The target is a TonB C-terminal domain-containing protein from Hymenobacter, possibly just one domain of it. Its binding site spans several strands, a short helical stretch and neighbouring loops, and is rich in tyrosines.

Target sequence: MNYLPALLLLLGWLPAPAQTIVLPSGEYLDTTSARNPACASAGWARYYNVQGKYPRSSSTLTQEAQAFLQRRPAAYAGSGYVTFRFAVDCAGHRQPQVQVLQTDAQYQPMHFRPELVAALYTYFQTLTEWRLGTVQHVPVNYLAYLTFKLQNGKVVAVVP

The starting design, an 80-residue minibinder: EEFTEEERELQRKLEGAMKAQLAASGNDRFDAEMIYDMADNFLELEAADSSPSGSREYSPETRQKMRRYAEKVAEELRRQ

Folding the sequences together gives this model.
């Protein structure tokens, strides 16, 4: 698996010559490096600079994630947050590399049971409506997040 | 400025959330849009709980207070 260094752009417009913007170091669920050739020369932004929030409401995502977990046989435990960080390319396709951040309810580092994180990740992989990011009508790649709030092993909120 | 006990608890949690997020990024530079997005998303997560109706919205005043606090946290983290 290839790691690429992460470069966060404050305004999202400065190209990184000879470098690809990648997620920062940390824990990863998938380290597959993929590059859409059509997006090789496109700029990079953060999702909030390009209105790249997922188009379904937090309430809808929450209900979907809850239903998804209820269909699984395992009982889960733990309270806190799981955040997936990833890129969406200039064609609107989520890149496979995904960083995971896990914390307790006080935002201190912690790990949930792997089965819970895998279930959330499987649900996350069903999400395919990522928006096309543009700046002044020019498509760009962008970095995005999805956060799950957990209480006693149950999803209580999903915030895109 | 005076803060309620609820607001003081939000401030403690927001600081923790910002530190966790920024540590994972390895980025010491924060623009105002990033900081405000982090504060706004934090409040959305805090308003969410087990209630099926879902959303309590914090007041615009509370959102503004948390945004200002997030700026102070970001400034402090840059000095470190």
């Amino acid at each position: 698996m290839n790691y690429l260094p992460a470069l966060l752009l404050l305004l999202g417009w400065l190209p990184a010559p000879a470098q690809t913007i990648v997620l920062p170091s940390g824990e990863y669920l998938d380290t597959t490096s993929a590059r859409n050739p059509a997006c090789a020369s496109a700029g990079w932004a953060r999702y909030y600079n390009v209105q790249g929030k997922y188009p379904r409401s937090s309430s809808t995502l929450t209900q979907e994630a809850q239903a998804f977990l209820q269909r699984r046989p395992a009982a889960y435990a733990g309270s806190g947050y799981v955040t997936f960080r990833f890129a969406v390319d200039c064609a609107g396709h989520r890149q496979p590399q995904v960083q995971v951040l896990q914390t307790d309810a006080q935002y201190q580092p912690m790990h949930f049971r792997p089965e819970l994180v895998a279930a959330l990740y499987t649900y996350f992989q069903t999400l395919t409506e990522w928006r096309l990011g543009t700046v002044q009508h020019v498509p760009v790649n962008y970095l995005a997040y999805l956060t799950f709030k957990l209480q006693n092993g149950k999803v209580v909120a999903v915030v895109p | 400025e005076e803060f309620t006990e609820e607001e003081r608890e939000l401030q403690r949690k927001l600081e923790g959330a910002m530190k966790a997020q920024l540590a994972a990024s390895g980025n010491d530079r924060f623009d105002a849009e990033m900081i405000y997005d982090m504060a706004d998303n934090f409040l959305e997560l805090e308003a969410a709980d087990s209630s099926p109706s879902g959303s309590r919205e914090y007041s615009p005043e509370t959102r503004q207070k948390m945004r200002r606090y997030a700026e102070k946290v970001a400034e402090e983290l840059r000095r470190q």

All structures and changes in binding described here come from computation, and none from laboratory measurement. Each step makes one swap in the incumbent, the best design so far, and is judged against it.

What happens with N41I, in the binder's second helix, where the asparagine hydrogen-bonds to target Y47?

Result: Predicted affinity is much lower, and the binder can no longer be placed reliably. Isoleucine's side chain cannot hydrogen-bond, which may be the cost. The starting design remains the incumbent.

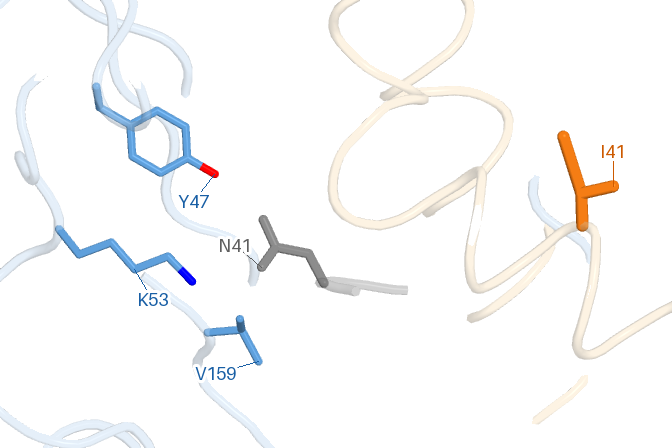
N41I laid onto the earlier pose, with the old side chain gray, the new one orange and target Y47, K53 and V159 blue. In every panel, a dashed line is a polar contact in that particular model; the text counts only contacts that most of the models share.

Binder E46, on the same helix, hydrogen-bonds to target Y81 and Y107. How does E46V fare?

Result: The swap is expected to reduce affinity sharply, and leaves the binding arrangement uncertain. A short, nonpolar valine presumably cannot link the tyrosines as a carboxylate does.

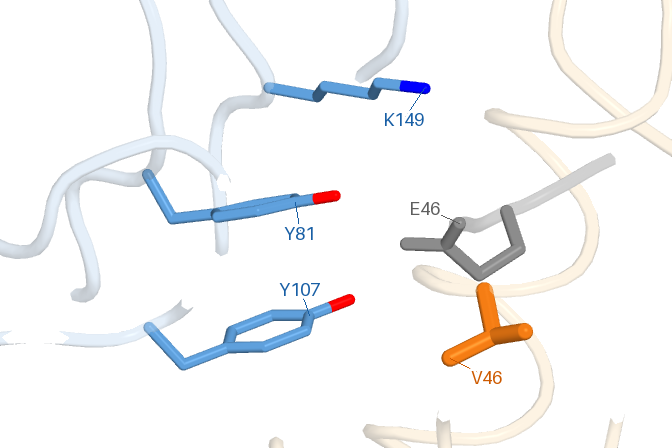
E46V beside target Y81, Y107 and K149.

Back at binder N41, the partner of target Y47, what does N41L do?

Result: It is predicted to be very harmful, with no trustworthy placement. Leucine suits helices better than isoleucine does, so their shared lack of a polar group is a likelier explanation than helix strain.

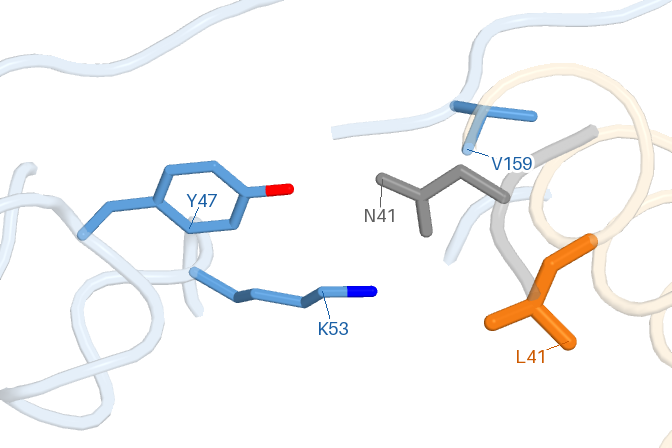
N41L overlaid on the earlier pose, near target Y47, K53 and V159.

Binder E33, early in the second helix, rests against target Y48 and hydrogen-bonds to N49. What follows from E33H?

Result: Predicted affinity is about the same, and the incumbent stays. Histidine still lies against Y48 and bonds to its backbone, perhaps making up for the lost bond to N49.

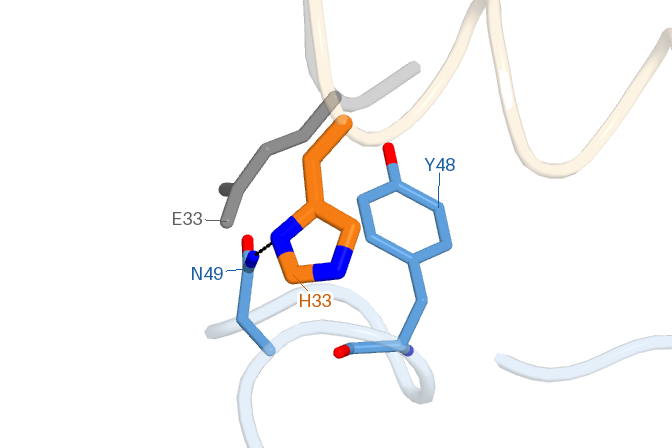
E33H with target Y48 and N49.

What about E46A, which puts a methyl group where the binder's glutamate bonds to target Y81 and Y107?

Result: A large reduction in affinity is expected, and the complex is poorly defined. Alanine is comfortable in a helix, so this step, like the valine one, points to the missing carboxylate.

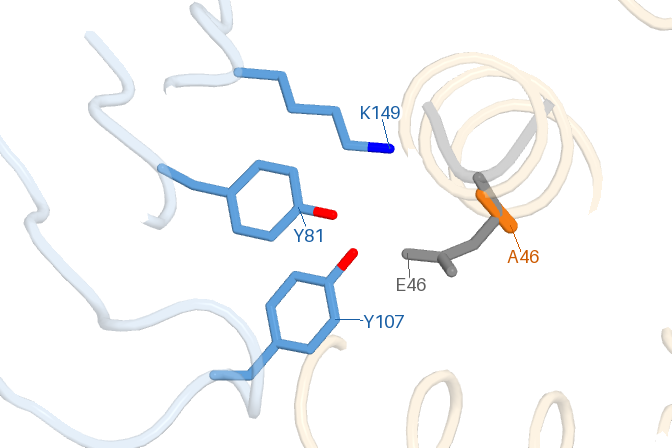
E46A set on the earlier pose, with target Y81, Y107 and K149.

Binder D37, in the second helix, hydrogen-bonds to target Y47 and leans on Y48. Where does D37V lead?

Result: Predicted affinity is far lower, without a dependable docking position. Valine offers similar bulk but no hydrogen-bond acceptor, suggesting that the polar contact matters.

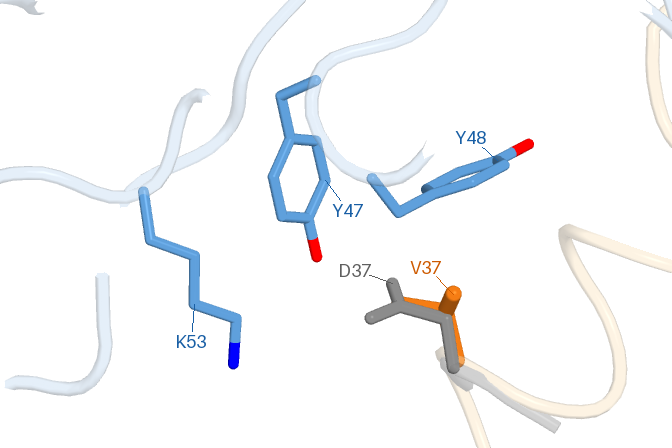
D37V superimposed on the earlier pose, beside target Y47, Y48 and K53.

Binder D31 sits in a loop and grazes target Y48. What comes of reversing its charge with D31K?

Result: The swap is predicted to be very harmful, and no convincing complex emerges. So faint a contact does not explain this, though a change in loop shape or repulsion from target R46 and R85 might.

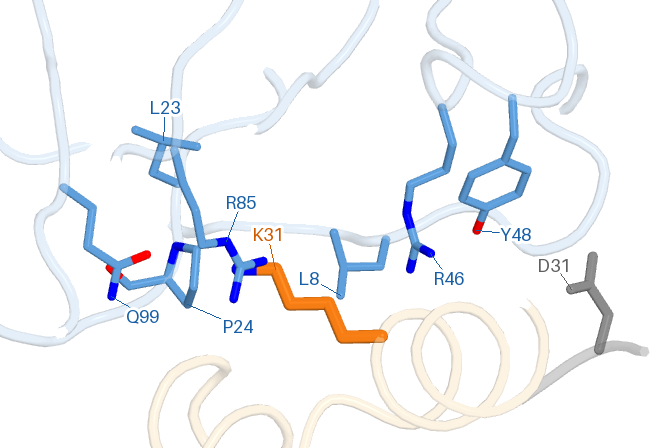
D31K on the earlier pose, with target residues including R46, Y48, R85 and Q99.

Binder L45, in the second helix, nestles among target Y81, T147 and V159, with a backbone hydrogen bond to K149. How does L45A compare?

Result: Predicted affinity is much lower, and the binder's position is in doubt. Alanine probably leaves empty the nonpolar space that leucine fills.

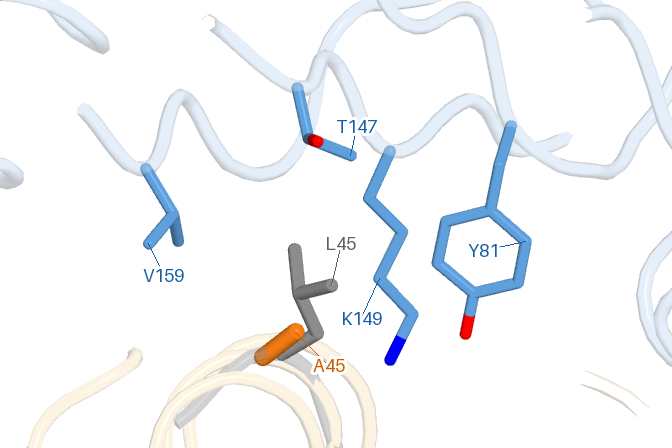
L45A laid onto the earlier pose, among target Y81, T147, K149 and V159.

Binder F42, also in the second helix, lies against target Y107. What does adding a hydroxyl through F42Y do?

Result: This is expected to reduce affinity greatly, with no reliable arrangement to inspect. The hydroxyl may lack room or a bonding partner.

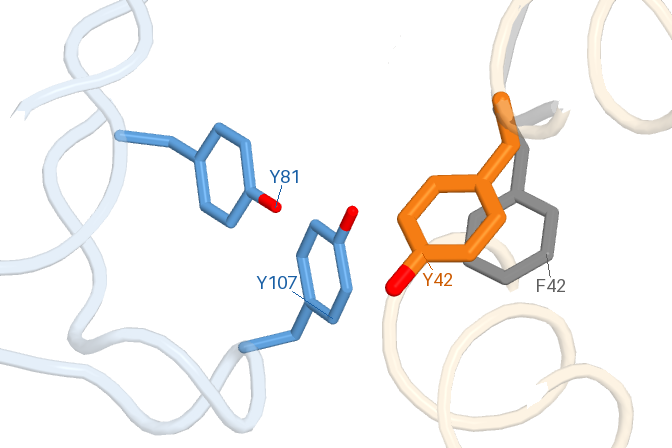
F42Y overlaid on the earlier pose, next to target Y81 and Y107.

In the binder's first helix, G16 brushes target Y107. What is the effect of G16A?

Result: Predicted affinity is much higher, and this design becomes the incumbent. A16 now presses against Y107, while elsewhere binder D28 gains contact and a salt bridge with target R46. The methyl group likely fills a small gap, and may also steady the helix, since alanine is less flexible than glycine.

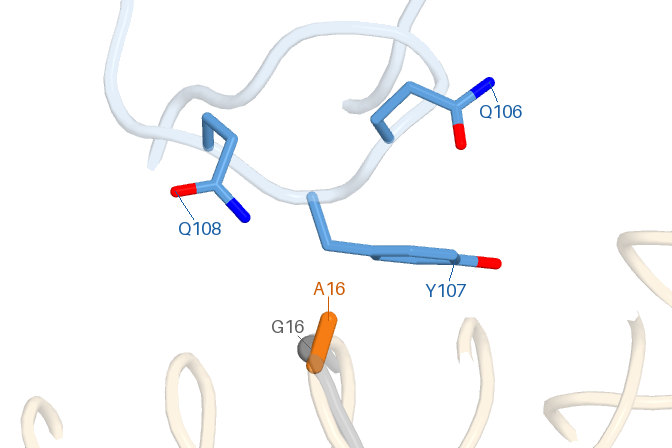
G16A facing target Q106, Y107 and Q108.

With G16A carried forward, binder loop residue D28 touches target R46 and pairs with its charge. What does the longer acid of D28E bring?

Result: The swap is predicted to be harmless but no real help, and is not kept. Glutamate holds on to R46 and adds a salt bridge to target R85. Such pairs may earn little when water competes for the charges.

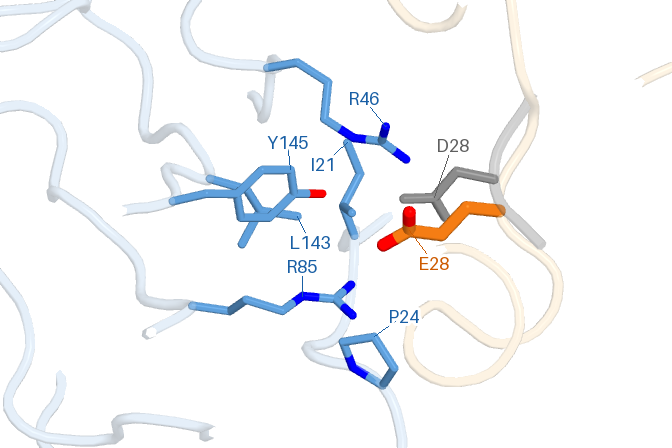
D28E with nearby target residues including R46, R85 and Y145.

Binder A17, in the first helix, sits against target Y107. How does A17E turn out?

Result: It is expected to reduce affinity steeply. E17 still meets Y107, but binder A16, D28 and D37 lose their packing against target Y107, R46 and Y48, respectively. The longer, charged side chain seems to push a close-fitting interface out of alignment.

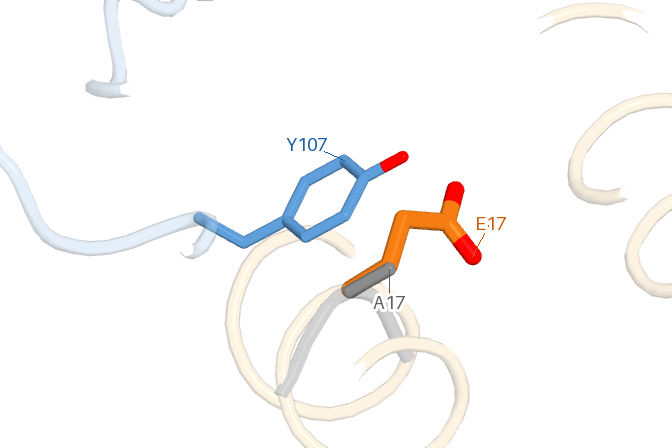
A17E against target Y107.

Suppose binder D28, salt-bridged to target R46, becomes nonpolar. What does D28L do?

Result: Predicted affinity is essentially unchanged, and the incumbent stands. Leucine only skims target R46 and R85. The salt bridge therefore looks dispensable, and is unlikely to explain the gain from G16A.

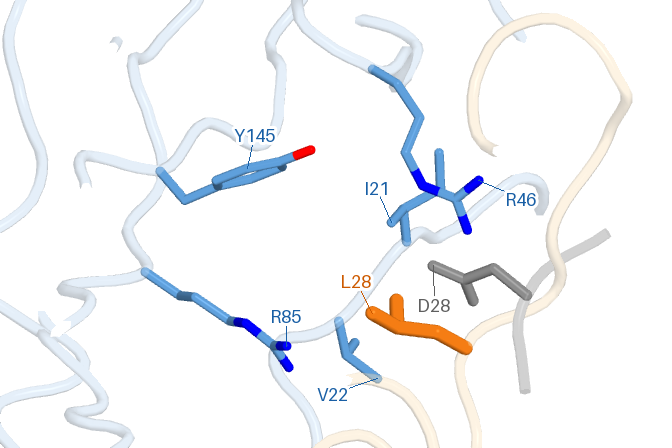
D28L near target I21, V22, R46, R85 and Y145.

Binder A48, in the loop after the second helix, has a backbone hydrogen bond with target K149. What happens with A48L?

Result: The swap is predicted to be strongly harmful. The binder docks differently, with L48 against target L101. A backbone bond needs no particular side chain, so the trouble may be leucine's bulk in the original arrangement.

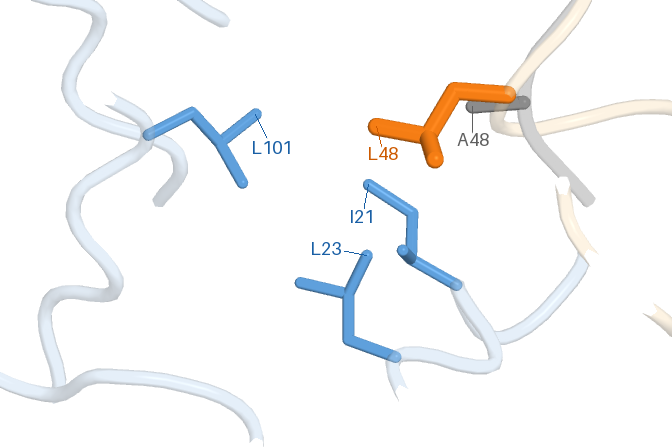
A48L with the old binder laid onto the new pose, near target I21, L23 and L101.

In the incumbent, loop residue D31 lightly touches target Y48 and N49. What about D31H?

Result: Predicted affinity is far lower. The binder shifts position, and H31 finds no lasting partner on the target. The contacts again give little explanation, but lysine and histidine together suggest a need for aspartate's charge or its influence on the loop.

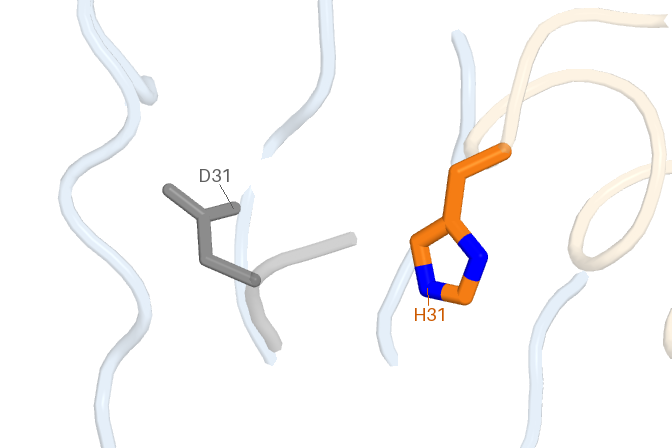
D31H with the old binder laid onto the new pose and no target residue close enough to draw.

Binder N41 now hydrogen-bonds to target K53 and rests on V159. How does N41Y fare?

Result: The swap is expected to enhance affinity greatly, and joins G16A in the incumbent. Y41 lies across target Y145, T147 and V159, hydrogen-bonding to the T147 side chain and the backbones of T147 and V159. Binder D37 gains a hydrogen bond to target Y145, binder E46 settles against target Y107, and binder D28 lets go of target R46. Tyrosine probably suits these strands because its ring covers their surface while its hydroxyl reaches their polar groups. Isoleucine and leucine offer no such combination, although they are tested only without G16A.

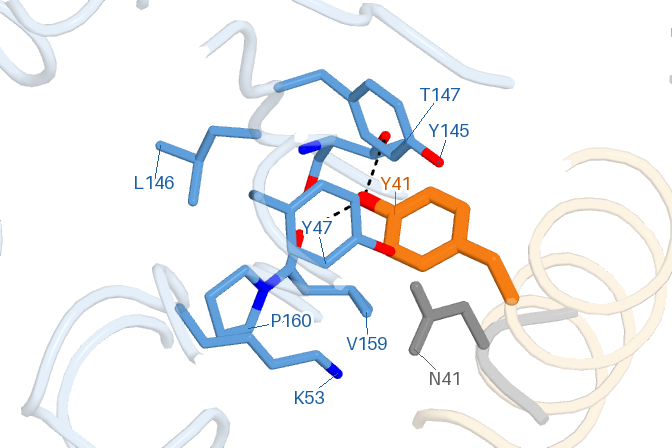
N41Y among target residues including Y47, K53, Y145, T147 and V159.

With Y41 in place, binder D28 has no consistent target contact. What does D28E do in this setting?

Result: Predicted affinity hardly moves, so the aspartate stays. Glutamate just reaches target R46, in keeping with a position at the edge of the interface.

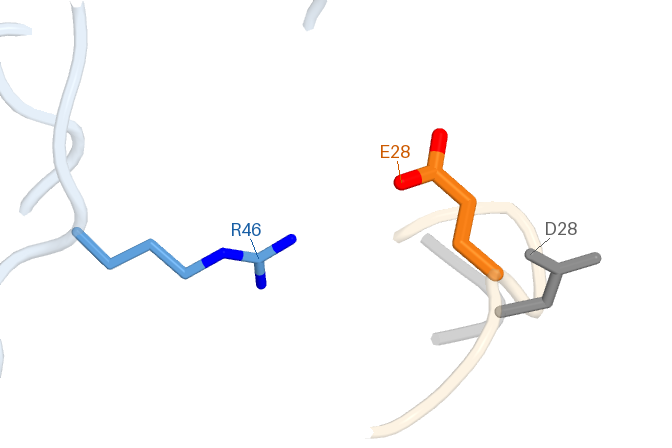
D28E alongside target R46.

Binder K13, in the first helix, lies along target Y107. What follows from trimming it with K13A?

Result: Predicted affinity is lower, though less drastically than in the other losses. A13 still touches Y107, but binder E46 loses its packing there, its hydrogen bond to target Y81 and its backbone bond to target K149. The long lysine may help hold E46 and its partners in position.

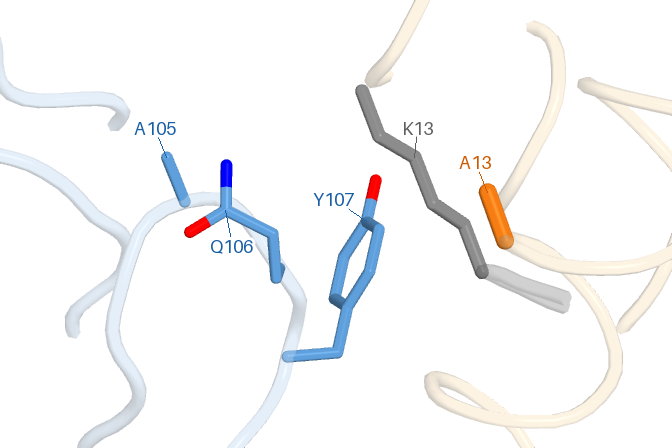
K13A beside target A105, Q106 and Y107.

Binder L45 still fits among target Y81, T147 and V159 and keeps its backbone bond to K149. What does the aromatic ring of L45F bring?

Result: It is predicted to be very harmful, leaving no credible placement. With alanine apparently too small and phenylalanine too large or rigid, this spot seems to select for shape as well as nonpolar character.

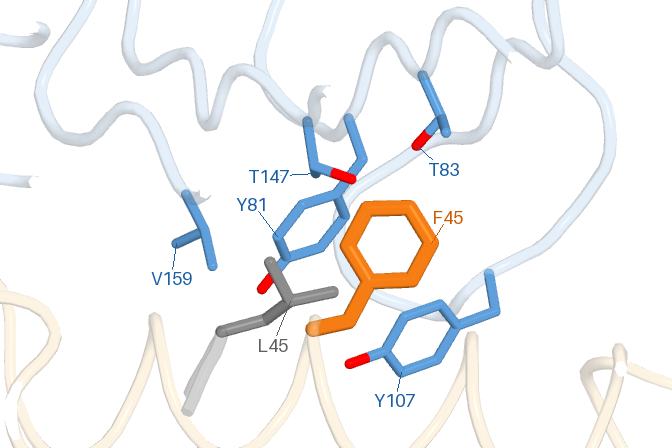
L45F with target Y81, T83, Y107, T147 and V159.

The best design overall is G16A/N41Y, with much higher predicted affinity than the start and a confidently modelled interface.

Its sequence: EEFTEEERELQRKLEAAMKAQLAASGNDRFDAEMIYDMADYFLELEAADSSPSGSREYSPETRQKMRRYAEKVAEELRRQ

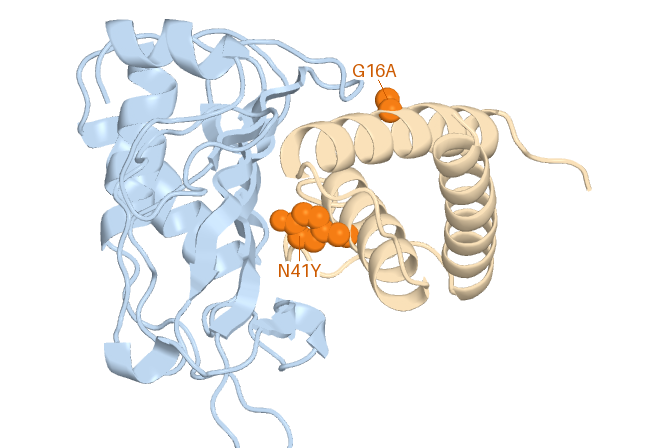
The whole final complex, with the target pale blue, the binder pale orange and the side chains from G16A/N41Y as orange spheres.

What, then, does this target want from a binder? Along the target's strands, the predictions favor a ring with a hydrogen-bonding tip at binder position 41, where tyrosine meets target Y145, T147 and V159, and a leucine-sized nonpolar side chain at 45. Around target Y107, they favor small alanines at binder positions 16 and 17, a long lysine at 13 and phenylalanine at 42. They also favor acids that hydrogen-bond to the target's tyrosines: binder D37 for Y47 and Y145, and binder E46 for Y81 and Y107.

Binder position 28 tolerates glutamate or leucine, and 33 tolerates histidine. Binder A24 and E44 also touch the target, but their importance is untested. The predictions argue against small nonpolar replacements at binder positions 37 and 46, isoleucine or leucine at 41, a hydroxyl at 42, resizing 45, glutamate at 17 and leucine at 48. They also favor keeping binder D31, however little of the target it touches.